Mutating an antibody Fv against a Nitrosomonas prophage regulatory protein

The target is a prophage regulatory protein from an unclassified Nitrosomonas, or possibly one domain of it: MSLSTAVTPQHHQHTQPSERLLTIAEVAASVGFKSSSIYLKIQQGTFPKPLKIGTASRWRESEVQAWIKKQIQGGA

The starting binder is an antibody Fv, numbered sequentially along each chain: VH: EVQLVESGGGLVQPGGSLRLSCAASGFTDYGLAFHWVRQAPGKGLEWVASIDTILSDTSYADSVKGRFTISADTSKNTAYLQMNSLRAEDTAVYYCARDVVDDDDDDYTLPYYWGQGTLVTVSS VL: DIQMTQSPSSLSASVGDRVTITCRASQSIDEGLAWYQQKPGKAPKLLIYSVSILESGVPSRFSGSRSGTDFTLTISSLQPEDFATYYCQQGYDYPLTFGQGTKVEIK

A model of the two together, with the target as the first chain:
Amino acid sequence: MSLSTAVTPQHHQHTQPSERLLTIAEVAASVGFKSSSIYLKIQQGTFPKPLKIGTASRWRESEVQAWIKKQIQGGA
Amino acid sequence: EVQLVESGGGLVQPGGSLRLSCAASGFTDYGLAFHWVRQAPGKGLEWVASIDTILSDTSYADSVKGRFTISADTSKNTAYLQMNSLRAEDTAVYYCARDVVDDDDDDYTLPYYWGQGTLVTVSS
Amino acid sequence: DIQMTQSPSSLSASVGDRVTITCRASQSIDEGLAWYQQKPGKAPKLLIYSVSILESGVPSRFSGSRSGTDFTLTISSLQPEDFATYYCQQGYDYPLTFGQGTKVEIK
């Protein structure tokens, strides 16, 4: 299911508690890599792909956290 | 050093086809969008098409929809523009361009890298 | 679609003059605006992105600013090498759109 558009311009104050859409800067801070490394991992199929809103890229926080958990548990 | 080299331009009759290529080098192999921007003789810049190499999403100017197809081969770091049903108004220099990845903000598509262009002439 | 209205279409100025070029977006584009310089027979060159950030190697006489949907490129002291055509471009949403260009001629 796609969370593609409804939250960005009109609903910032009412984001569902269990899901946020992250910018590339927020993703980079969360995972400890530069944006260029994140995009390389996406190209290689080893990091979650973003959603597009206009020209902007956004990531579901839950997918980023799941990726982090997989790395911590030695998923390699 | 980052470079973009366009090729495939030439003279073609109306209704004909051409395939342009844009070979990128010096990039760190992360997925960036490719853009085609054209410039008719003595005229301004017109965006033609874009491909997001991560999502494989494509976008086209209304003037070329249904006639042009953008594609990419990420293993060769190359983009293509297949141009069919060419018209005289498609005569232009075709530039390839790519975005810069920016850690601070990535909400805008503002192409940084540009090739030198390849000329397409559609004339009988 | 977001239209970019650029003015003037051309201007002539002397070396040392302050030159101002404007673009107006038909709707909000936030900070999604770039300025390009193009010399005859050459590809466009990025000067300024995100309204006001100078690209590396661009002389400090170039600057960009915004007021709402009105955007301005300023050359504080025109030099002979600044003879070129300048374009604004919005990158906020597809289709990407350019202003019609401003040709700067040096007297």
């Amino acid at each position: 299911m796609s969370l593609s558009t409804a939250v960005t311009p009109q609903h910032h104050q009412h984001t569902q508690p269990s899901e946020r859409l992250l910018t590339i800067a927020e993703v980079a801070a969360s995972v400890g890599f530069k944006s260029s490394s994140i995009y390389l991992k996406i190209q290689q199929g080893t990091f979650p792909k973003p959603l597009k809103i206009g020209t902007a890229s956004r990531w579901r926080e839950s997918e980023v956290q799941a990726w982090i958990k997989k790395q911590i548990q030695g998923g390699a | 050093e980052v470079q973009l080299v366009e090729s495939g331009g030439g003279l073609v009759q109306p209704g004909g086809s051409l395939r342009l290529s844009c070979a990128a080098s010096g990039f760190t192999d992360y997925g960036l969008a490719f853009h085609w921007v054209r410039q008719a003789p003595g005229k301004g810049l017109e965006w033609v098409a874009s491909i997001d190499t991560i999502l494989s999403d494509t976008s086209y100017a209304d003037s070329v929809k249904g006639r042009f197809t953008i594609s990419a081969d990420t293993s060769k770091n190359t983009a293509y523009l297949q141009m069919n049903s060419l018209r005289a108004e498609d005569t232009a220099v075709y530039y390839c361009a790519r975005d810069v990845v920016d850690d601070d903000d990535d909400d805008y598509t503002l192409p940084y890298y540009w090739g030198q262009g390849t000329l397409v002439t559609v004339s009988s | 679609d977001i239209q970019m209205t650029q003015s003037p279409s051309s201007l002539s100025a002397s070396v040392g003059d302050r030159v101002t070029i404007t673009c107006r977006a038909s709707q909000s584009i936030d900070e999604g605006l770039a300025w390009y310089q193009q010399k005859p027979g050459k590809a466009p060159k990025l000067l300024i992105y995100s309204v006001s950030i100078l690209e590396s190697g661009v002389p400090s006489r170039f600057s960009g600013s915004r007021s709402g949907t009105d955007f301005t490129l300023t050359i504080s002291s025109l030099q002979p090498e600044d003879f070129a055509t300048y374009y604004c471009q919005q990158g906020y949403d597809y289709p990407l759109t350019f202003g019609q260009g401003t040709k700067v001629e040096i007297k």

The target site includes helical residues I24, A25, A28, S35, S36, Y39, L40, I42 and Q43, strand residue K52, and loop residues K34, K49, P50, G54 and T55. At the start, the heavy-chain loops cover the helices and reach K49, K52 and T55, while the light-chain CDR-L3 loop also meets T55. All structures and binding effects described here are computed, and none is measured. Each candidate is built on and compared with the parent sequence, the best design up to that point.

Candidate 1. Heavy-chain D29→S changes a CDR-H1 residue with no steady target contact. Predicted affinity rises, and this becomes the parent sequence. The serine only grazes target S36. Elsewhere, light-chain Y92 gains a backbone-to-backbone hydrogen bond with target T55, while heavy-chain D107 loses its backbone bond to that residue. The benefit may come from a small shift in how the Fv sits.

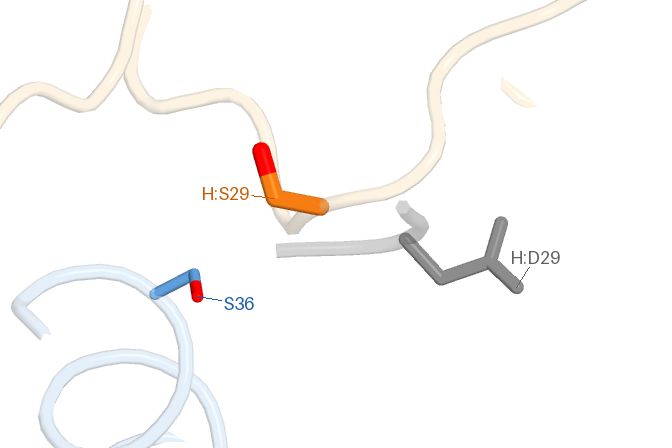
Heavy-chain D29→S near target S36, with the old binder overlaid on the new pose; close-ups show old side chains in gray, new ones in orange and target residues in blue. Throughout, dashed lines are the polar contacts of just the one model drawn; a bond that most other predictions lack is treated as absent in the text.

Candidate 2. Light-chain G91→D adds a side chain to a CDR-L3 residue whose backbone hydrogen-bonds to target T55. The candidate is expected to be a stronger binder, so the mutation is kept. The backbone bond persists. Heavy-chain Y30 gains packing against target Y39, and heavy-chain D103 trades a hydrogen bond to target S35 for bonds to the backbone and side chain of S36. Replacing a flexible glycine may steady the loop, since the aspartate itself finds no new partner.

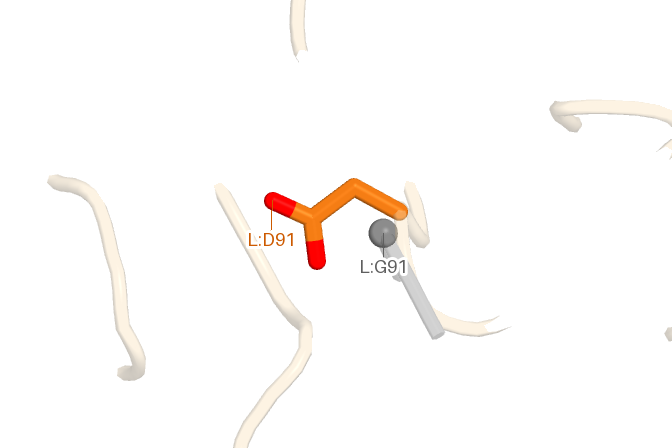
Light-chain G91→D, with no target residue close enough to draw.

Candidate 3. Heavy-chain L32→M replaces a CDR-H1 leucine that rests against target Y39. It scores below the parent sequence and is dropped. Methionine still touches Y39, and heavy-chain Y30 picks up target L40, but heavy-chain V101 loses contact with target S36. A branched leucine may fit the aromatic ring better than a longer, more flexible side chain.

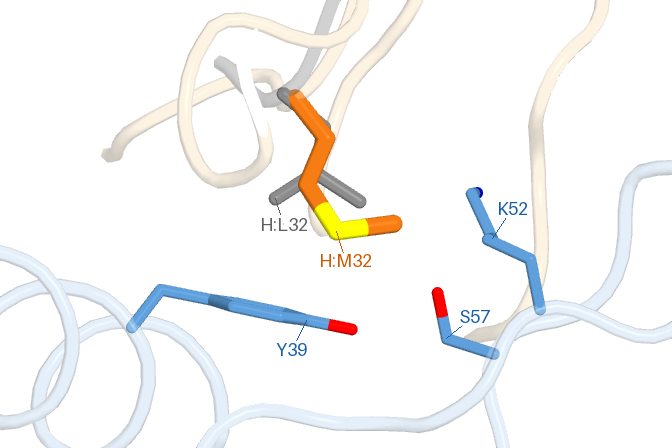
Heavy-chain L32→M with target Y39, K52 and S57.

Candidate 4. Light-chain Y94→M removes a CDR-L3 ring that lies against target T55. The mutation is predicted to be severely damaging and is discarded. The complex cannot be modelled reliably, so there are no new contacts to interpret. Tyrosine plausibly gives the target loop a broad, rigid surface that methionine cannot supply.

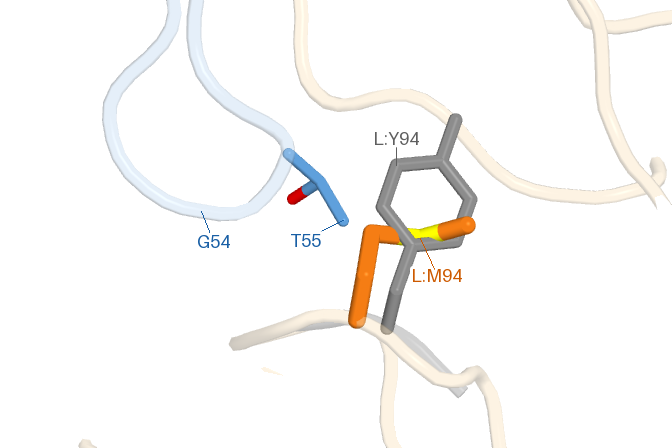
Light-chain Y94→M with target G54 and T55.

Candidate 5. Heavy-chain D102→S removes a charge from a CDR-H3 residue that just brushes target S35. Predicted affinity is essentially unchanged, and the parent sequence stays. Serine makes the same faint contact, while neighboring heavy-chain V101 loses its packing with target S36. This particular acid appears to contribute little.

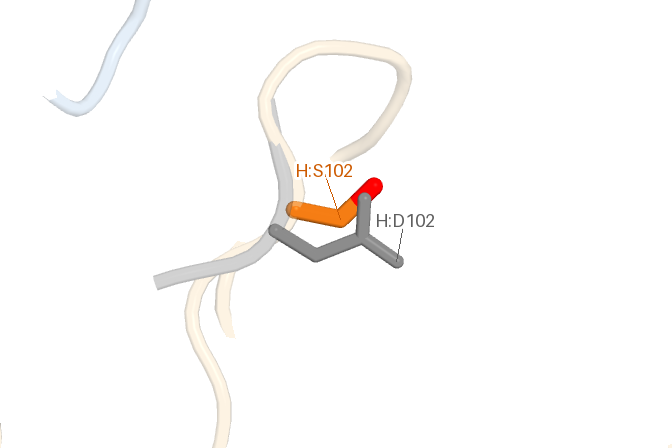
Heavy-chain D102→S, with no target residue close enough to draw.

Candidate 6. Heavy-chain L55→I moves the branch point of a CDR-H2 side chain that lies against target K49 and K52. The change is predicted to be tolerated but is not adopted here. Isoleucine keeps both lysines and adds target P50, while heavy-chain Y30 shifts from target Y39 to L40. Lysine has a long hydrocarbon stem, which either isomer seems able to cover.

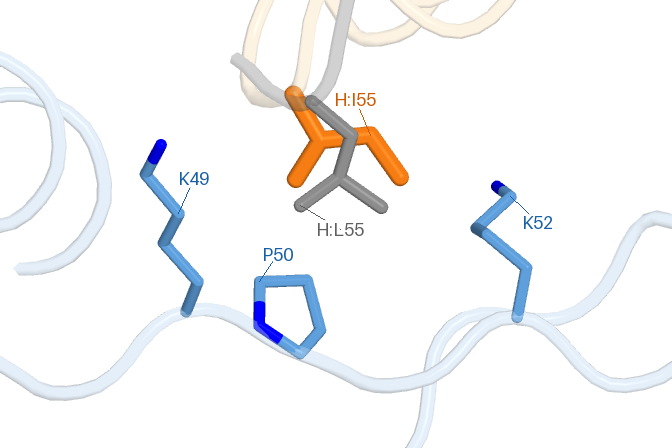
Heavy-chain L55→I with target K49, P50 and K52.

Candidate 7. Light-chain L96→K puts a positive charge at a CDR-L3 position in only glancing contact with target T55. The candidate is expected to be a much weaker binder and is set aside. No dependable binding pose emerges. This position commonly sits where the heavy and light chains meet, so a poorly solvated charge could disturb the loops around it.

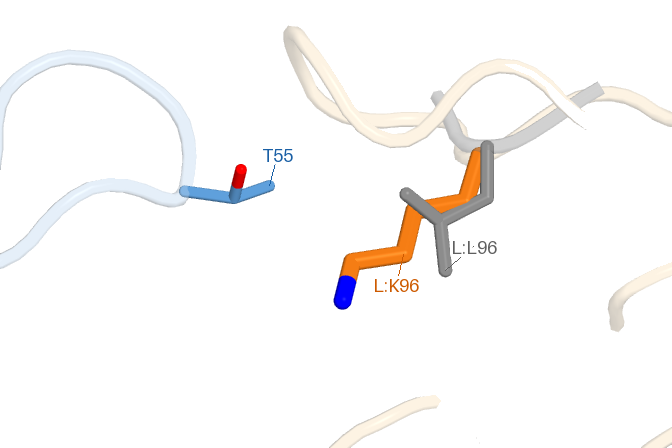
Light-chain L96→K with target T55.

Candidate 8. This combines heavy-chain L55→V + heavy-chain D106→E + light-chain Y94→D. In the parent sequence, L55 contacts target K49 and K52, D106 in CDR-H3 hydrogen-bonds to target T23 and the backbone of A25, and Y94 rests on target T55. Predicted affinity falls sharply, and none of the mutations is kept. The pose is too uncertain to read. Losing the Y94 ring is a plausible cause given candidate 4, but the effects cannot be separated.

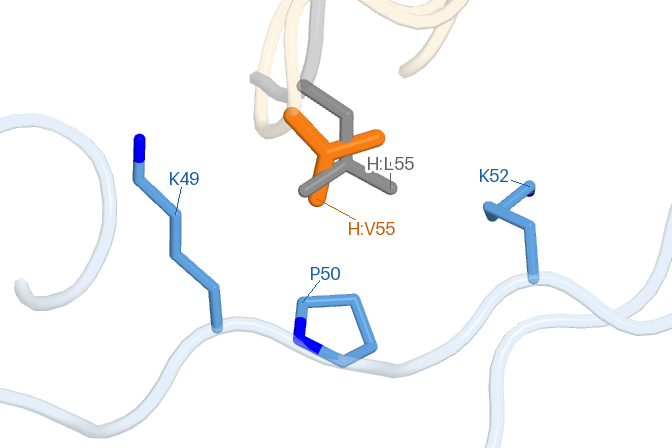
Heavy-chain L55→V with target K49, P50 and K52.

Candidate 9. The heavy-chain mutations are I54→L + L55→I + P111→L. I54 in CDR-H2 contacts target Y39 and I42, L55 contacts target K49 and K52, and P111 in CDR-H3 has no lasting target contact. The combination scores above the parent sequence and replaces it. L54 keeps its predecessor's partners, reaches target Q43 and makes a backbone hydrogen bond to K49. I55 keeps both lysines, and L111 stays off the target. Heavy-chain D103, D106 and L110 gain packing with target S36, A25 and T55, respectively, although D106 loses its hydrogen bonds to T23 and A25 and heavy-chain Y30 leaves target Y39. Since L55→I was neutral alone, the gain may lie with the other mutations or with the combination.

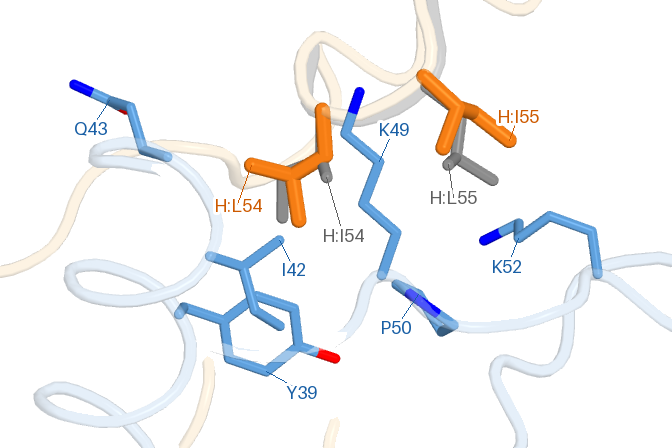
Heavy-chain I54→L + L55→I with target Y39, I42, Q43, K49, P50 and K52.

Candidate 10. Heavy-chain A33→P alters a CDR-H1 residue that makes no consistent contact with the target. It is predicted to be advantageous and joins the parent sequence. Proline also stays off the target, but heavy-chain I55 now meets target P50. Proline restricts backbone motion and may hold the nearby loops in a useful shape, though the contacts do not establish this.

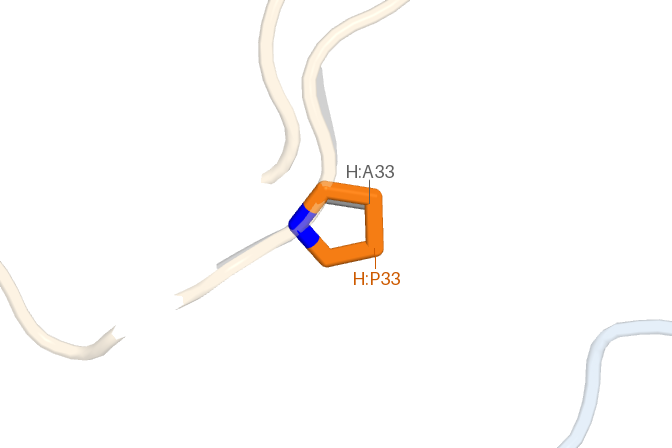
Heavy-chain A33→P, with no target residue close enough to draw.

Candidate 11. Heavy-chain D103→Y replaces a CDR-H3 aspartate that contacts target K34 and S36 and hydrogen-bonds to the S35 and S36 backbone and the S36 side chain. Predicted affinity falls steeply, so the aspartate stays. Tyrosine lies against both serines but makes none of those bonds. Heavy-chain V101 and Y108 also lose their packing with target S35 and Y39, respectively. The serines begin a helix, where exposed backbone NH groups welcome a small carboxylate, and a bulky ring probably cannot fill that capping role.

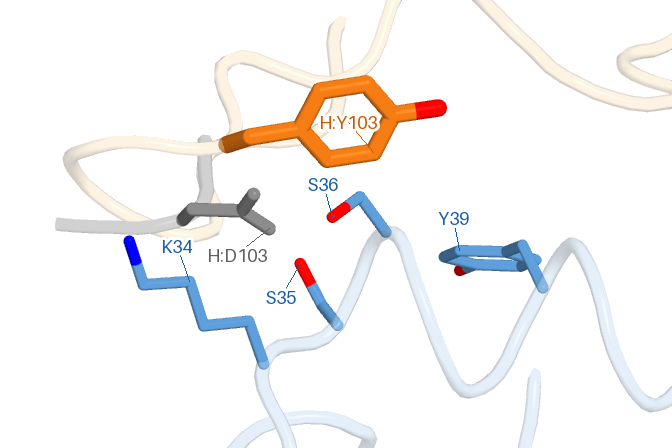
Heavy-chain D103→Y with target K34, S35, S36 and Y39.

Candidate 12. Light-chain D93→Y enlarges a CDR-L3 residue that lightly touches target G54 and T55. The result is expected to be a weaker binder and is not carried forward. The ring settles against G54, with no contact changes elsewhere. Added packing does not guarantee a gain, and the contacts leave this loss unexplained.

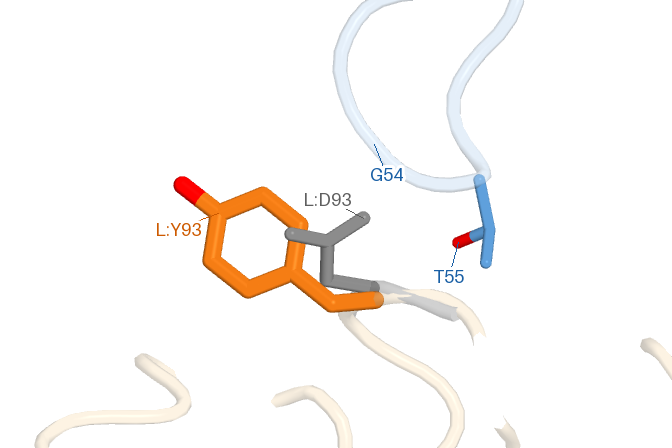
Light-chain D93→Y with target G54 and T55.

Candidate 13. Light-chain L96→K is made on the updated parent sequence, where the leucine still only skims target T55. It scores far below that sequence and is rejected. This time a pose is available, with lysine against T55. Heavy-chain D106 gains contact with target A28, but heavy-chain L110 leaves T55 and heavy-chain G31 loses a backbone hydrogen bond to target Q43. Together with candidate 7, this suggests that the leucine supports the binding surface in a way lysine cannot.

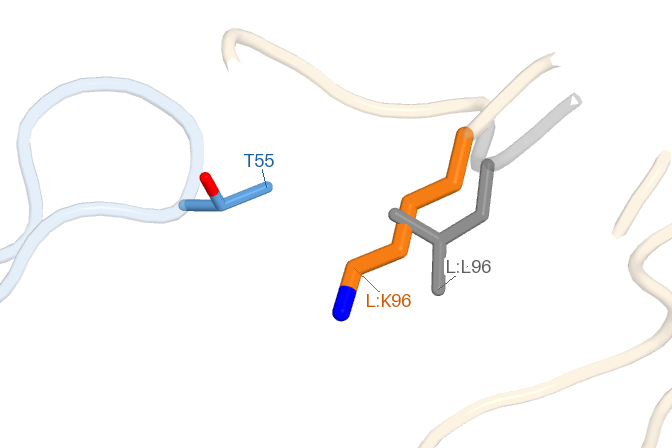
Light-chain L96→K with target T55.

Candidate 14. Light-chain Y92→F removes the hydroxyl from a CDR-L3 residue whose backbone hydrogen-bonds to the backbone and side chain of target T55. Predicted affinity holds about level, and the parent sequence is retained. Phenylalanine preserves these bonds. Because they run through the main chain, the hydroxyl is probably dispensable.

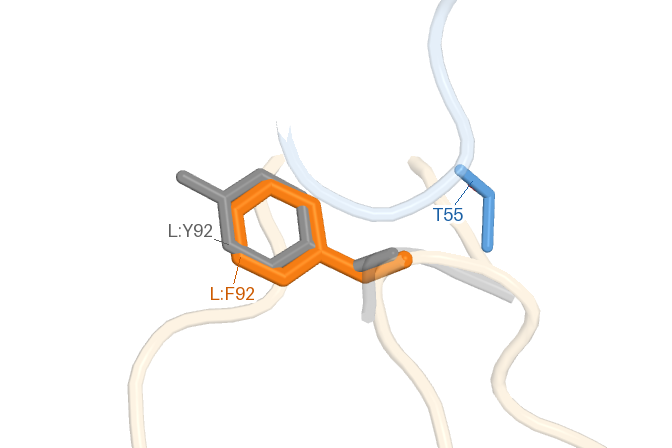
Light-chain Y92→F with target T55.

Candidate 15. Heavy-chain V101→F + D103→E + D106→Y enlarges several CDR-H3 residues together. V101 lies against target S35 and Y39, D103 contacts target K34 and caps S35 and S36, and D106 touches target A25 and hydrogen-bonds to S35. The set is predicted to be highly damaging and is dropped. F101 trades Y39 for target I24. E103 keeps the bonds to the target backbone but moves its side-chain bond from S36 to S35, and Y106 keeps A25 but loses the S35 bond. Heavy-chain T74 gains a hydrogen bond to target Q43 as heavy-chain G31 loses its own, and heavy-chain Y108 leaves Y39. Crowding is a reasonable explanation, but no single mutation can be blamed.

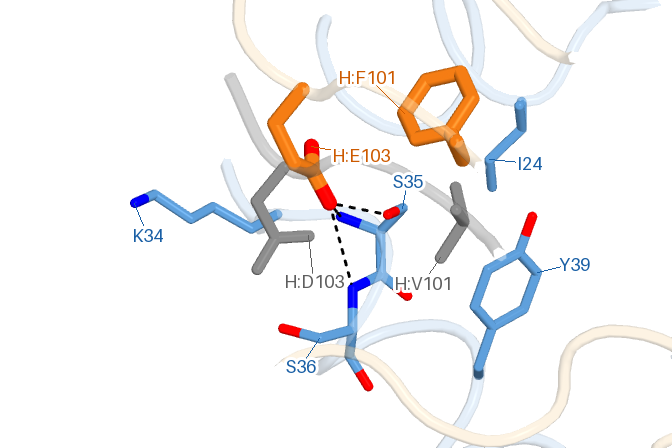
Heavy-chain V101→F + D103→E with target I24, K34, S35, S36 and Y39.

Candidate 16. Heavy-chain T28→S trims a methyl group from a CDR-H1 residue with no persistent target contact. The candidate scores about level with the parent sequence, which remains in place. Serine likewise stays clear of the target. Heavy-chain G31 loses its bond to target Q43, which suggests that this bond alone matters little.

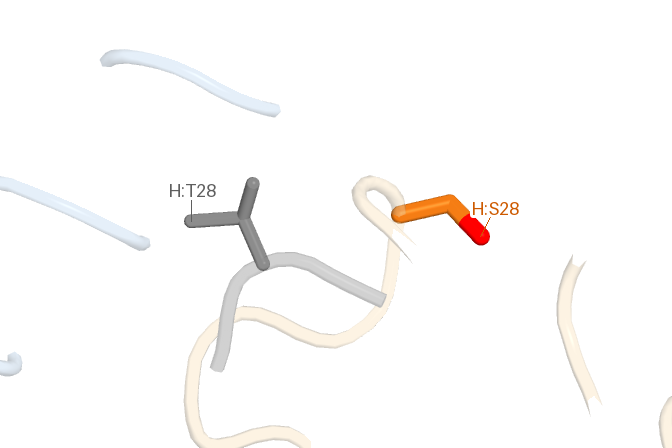
Heavy-chain T28→S, with the old binder overlaid on the new pose and no target residue close enough to draw.

Candidate 17. Heavy-chain Y108→F removes the hydroxyl from a CDR-H3 ring that sits against target Y39. A much weaker binder is expected, and the tyrosine is retained. Phenylalanine still meets Y39, but heavy-chain L32 loses that residue and heavy-chain V101 loses target S35. The hydroxyl may help organize this cluster. It shows no hydrogen bond to the target, so the size of the loss is only partly explained.

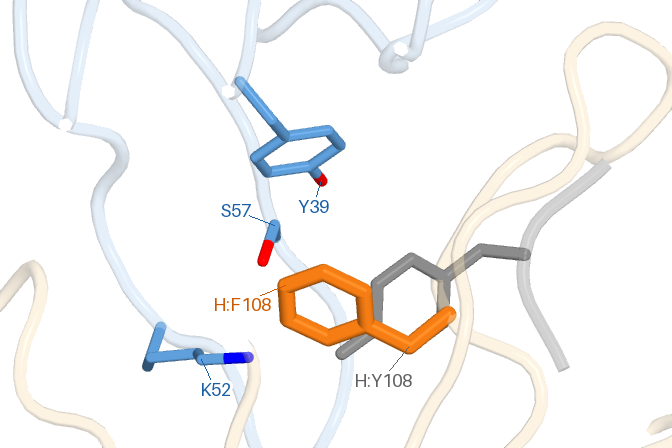
Heavy-chain Y108→F with target Y39, K52 and S57.

Candidate 18. Heavy-chain D52→E lengthens a CDR-H2 acid that forms a salt bridge with target K52. Predicted affinity falls, so the mutation is not kept. Glutamate maintains the bridge and adds packing against the lysine. Its extra methylene may cost flexibility on binding or strain the geometry, although no lost contact points to a cause.

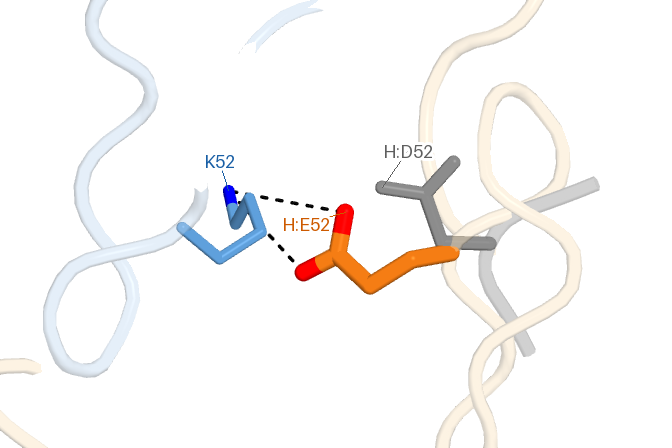
Heavy-chain D52→E with target K52.

The best design overall is candidate 10, carrying heavy-chain D29→S + A33→P + I54→L + L55→I + P111→L and light-chain G91→D. It is expected to be a much stronger binder than the starting Fv, with moderate confidence in its modelled interface.

Its sequence is: VH: EVQLVESGGGLVQPGGSLRLSCAASGFTSYGLPFHWVRQAPGKGLEWVASIDTLISDTSYADSVKGRFTISADTSKNTAYLQMNSLRAEDTAVYYCARDVVDDDDDDYTLLYYWGQGTLVTVSS VL: DIQMTQSPSSLSASVGDRVTITCRASQSIDEGLAWYQQKPGKAPKLLIYSVSILESGVPSRFSGSRSGTDFTLTISSLQPEDFATYYCQQDYDYPLTFGQGTKVEIK

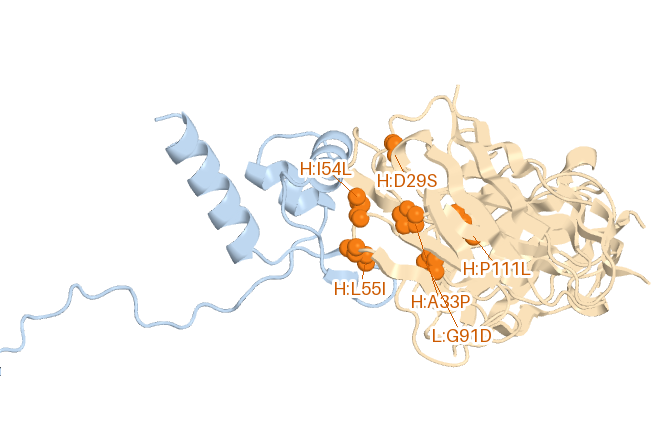
The whole final complex, with the target in pale blue, the binder in pale orange and side chains that differ from the start as orange spheres.

On the target's helical face, the predictions favor aromatic and aliphatic side chains gathered around Y39, supplied by heavy-chain Y30, L32, L54, V101 and Y108. Leucine is preferred to methionine at position 32, and tyrosine strongly preferred to phenylalanine at 108. Target S35 and S36 appear to want compact hydrogen-bond acceptors, especially heavy-chain D103, with D106 alongside. Target K52 favors aspartate over glutamate at heavy-chain 52, with leucine or isoleucine at 55 covering its stem.

At target T55, the predictions favor backbone hydrogen bonds from light-chain 91 and 92, where 92 accepts tyrosine or phenylalanine, backed by light-chain Y94 and L96. Light-chain D91 and heavy-chain S29 and P33 also help, probably by shaping or positioning the loops. The changes to avoid, by these predictions, are added bulk around the target serines, loss of the light-chain Y94 ring, tyrosine at light-chain 93 and lysine at light-chain 96.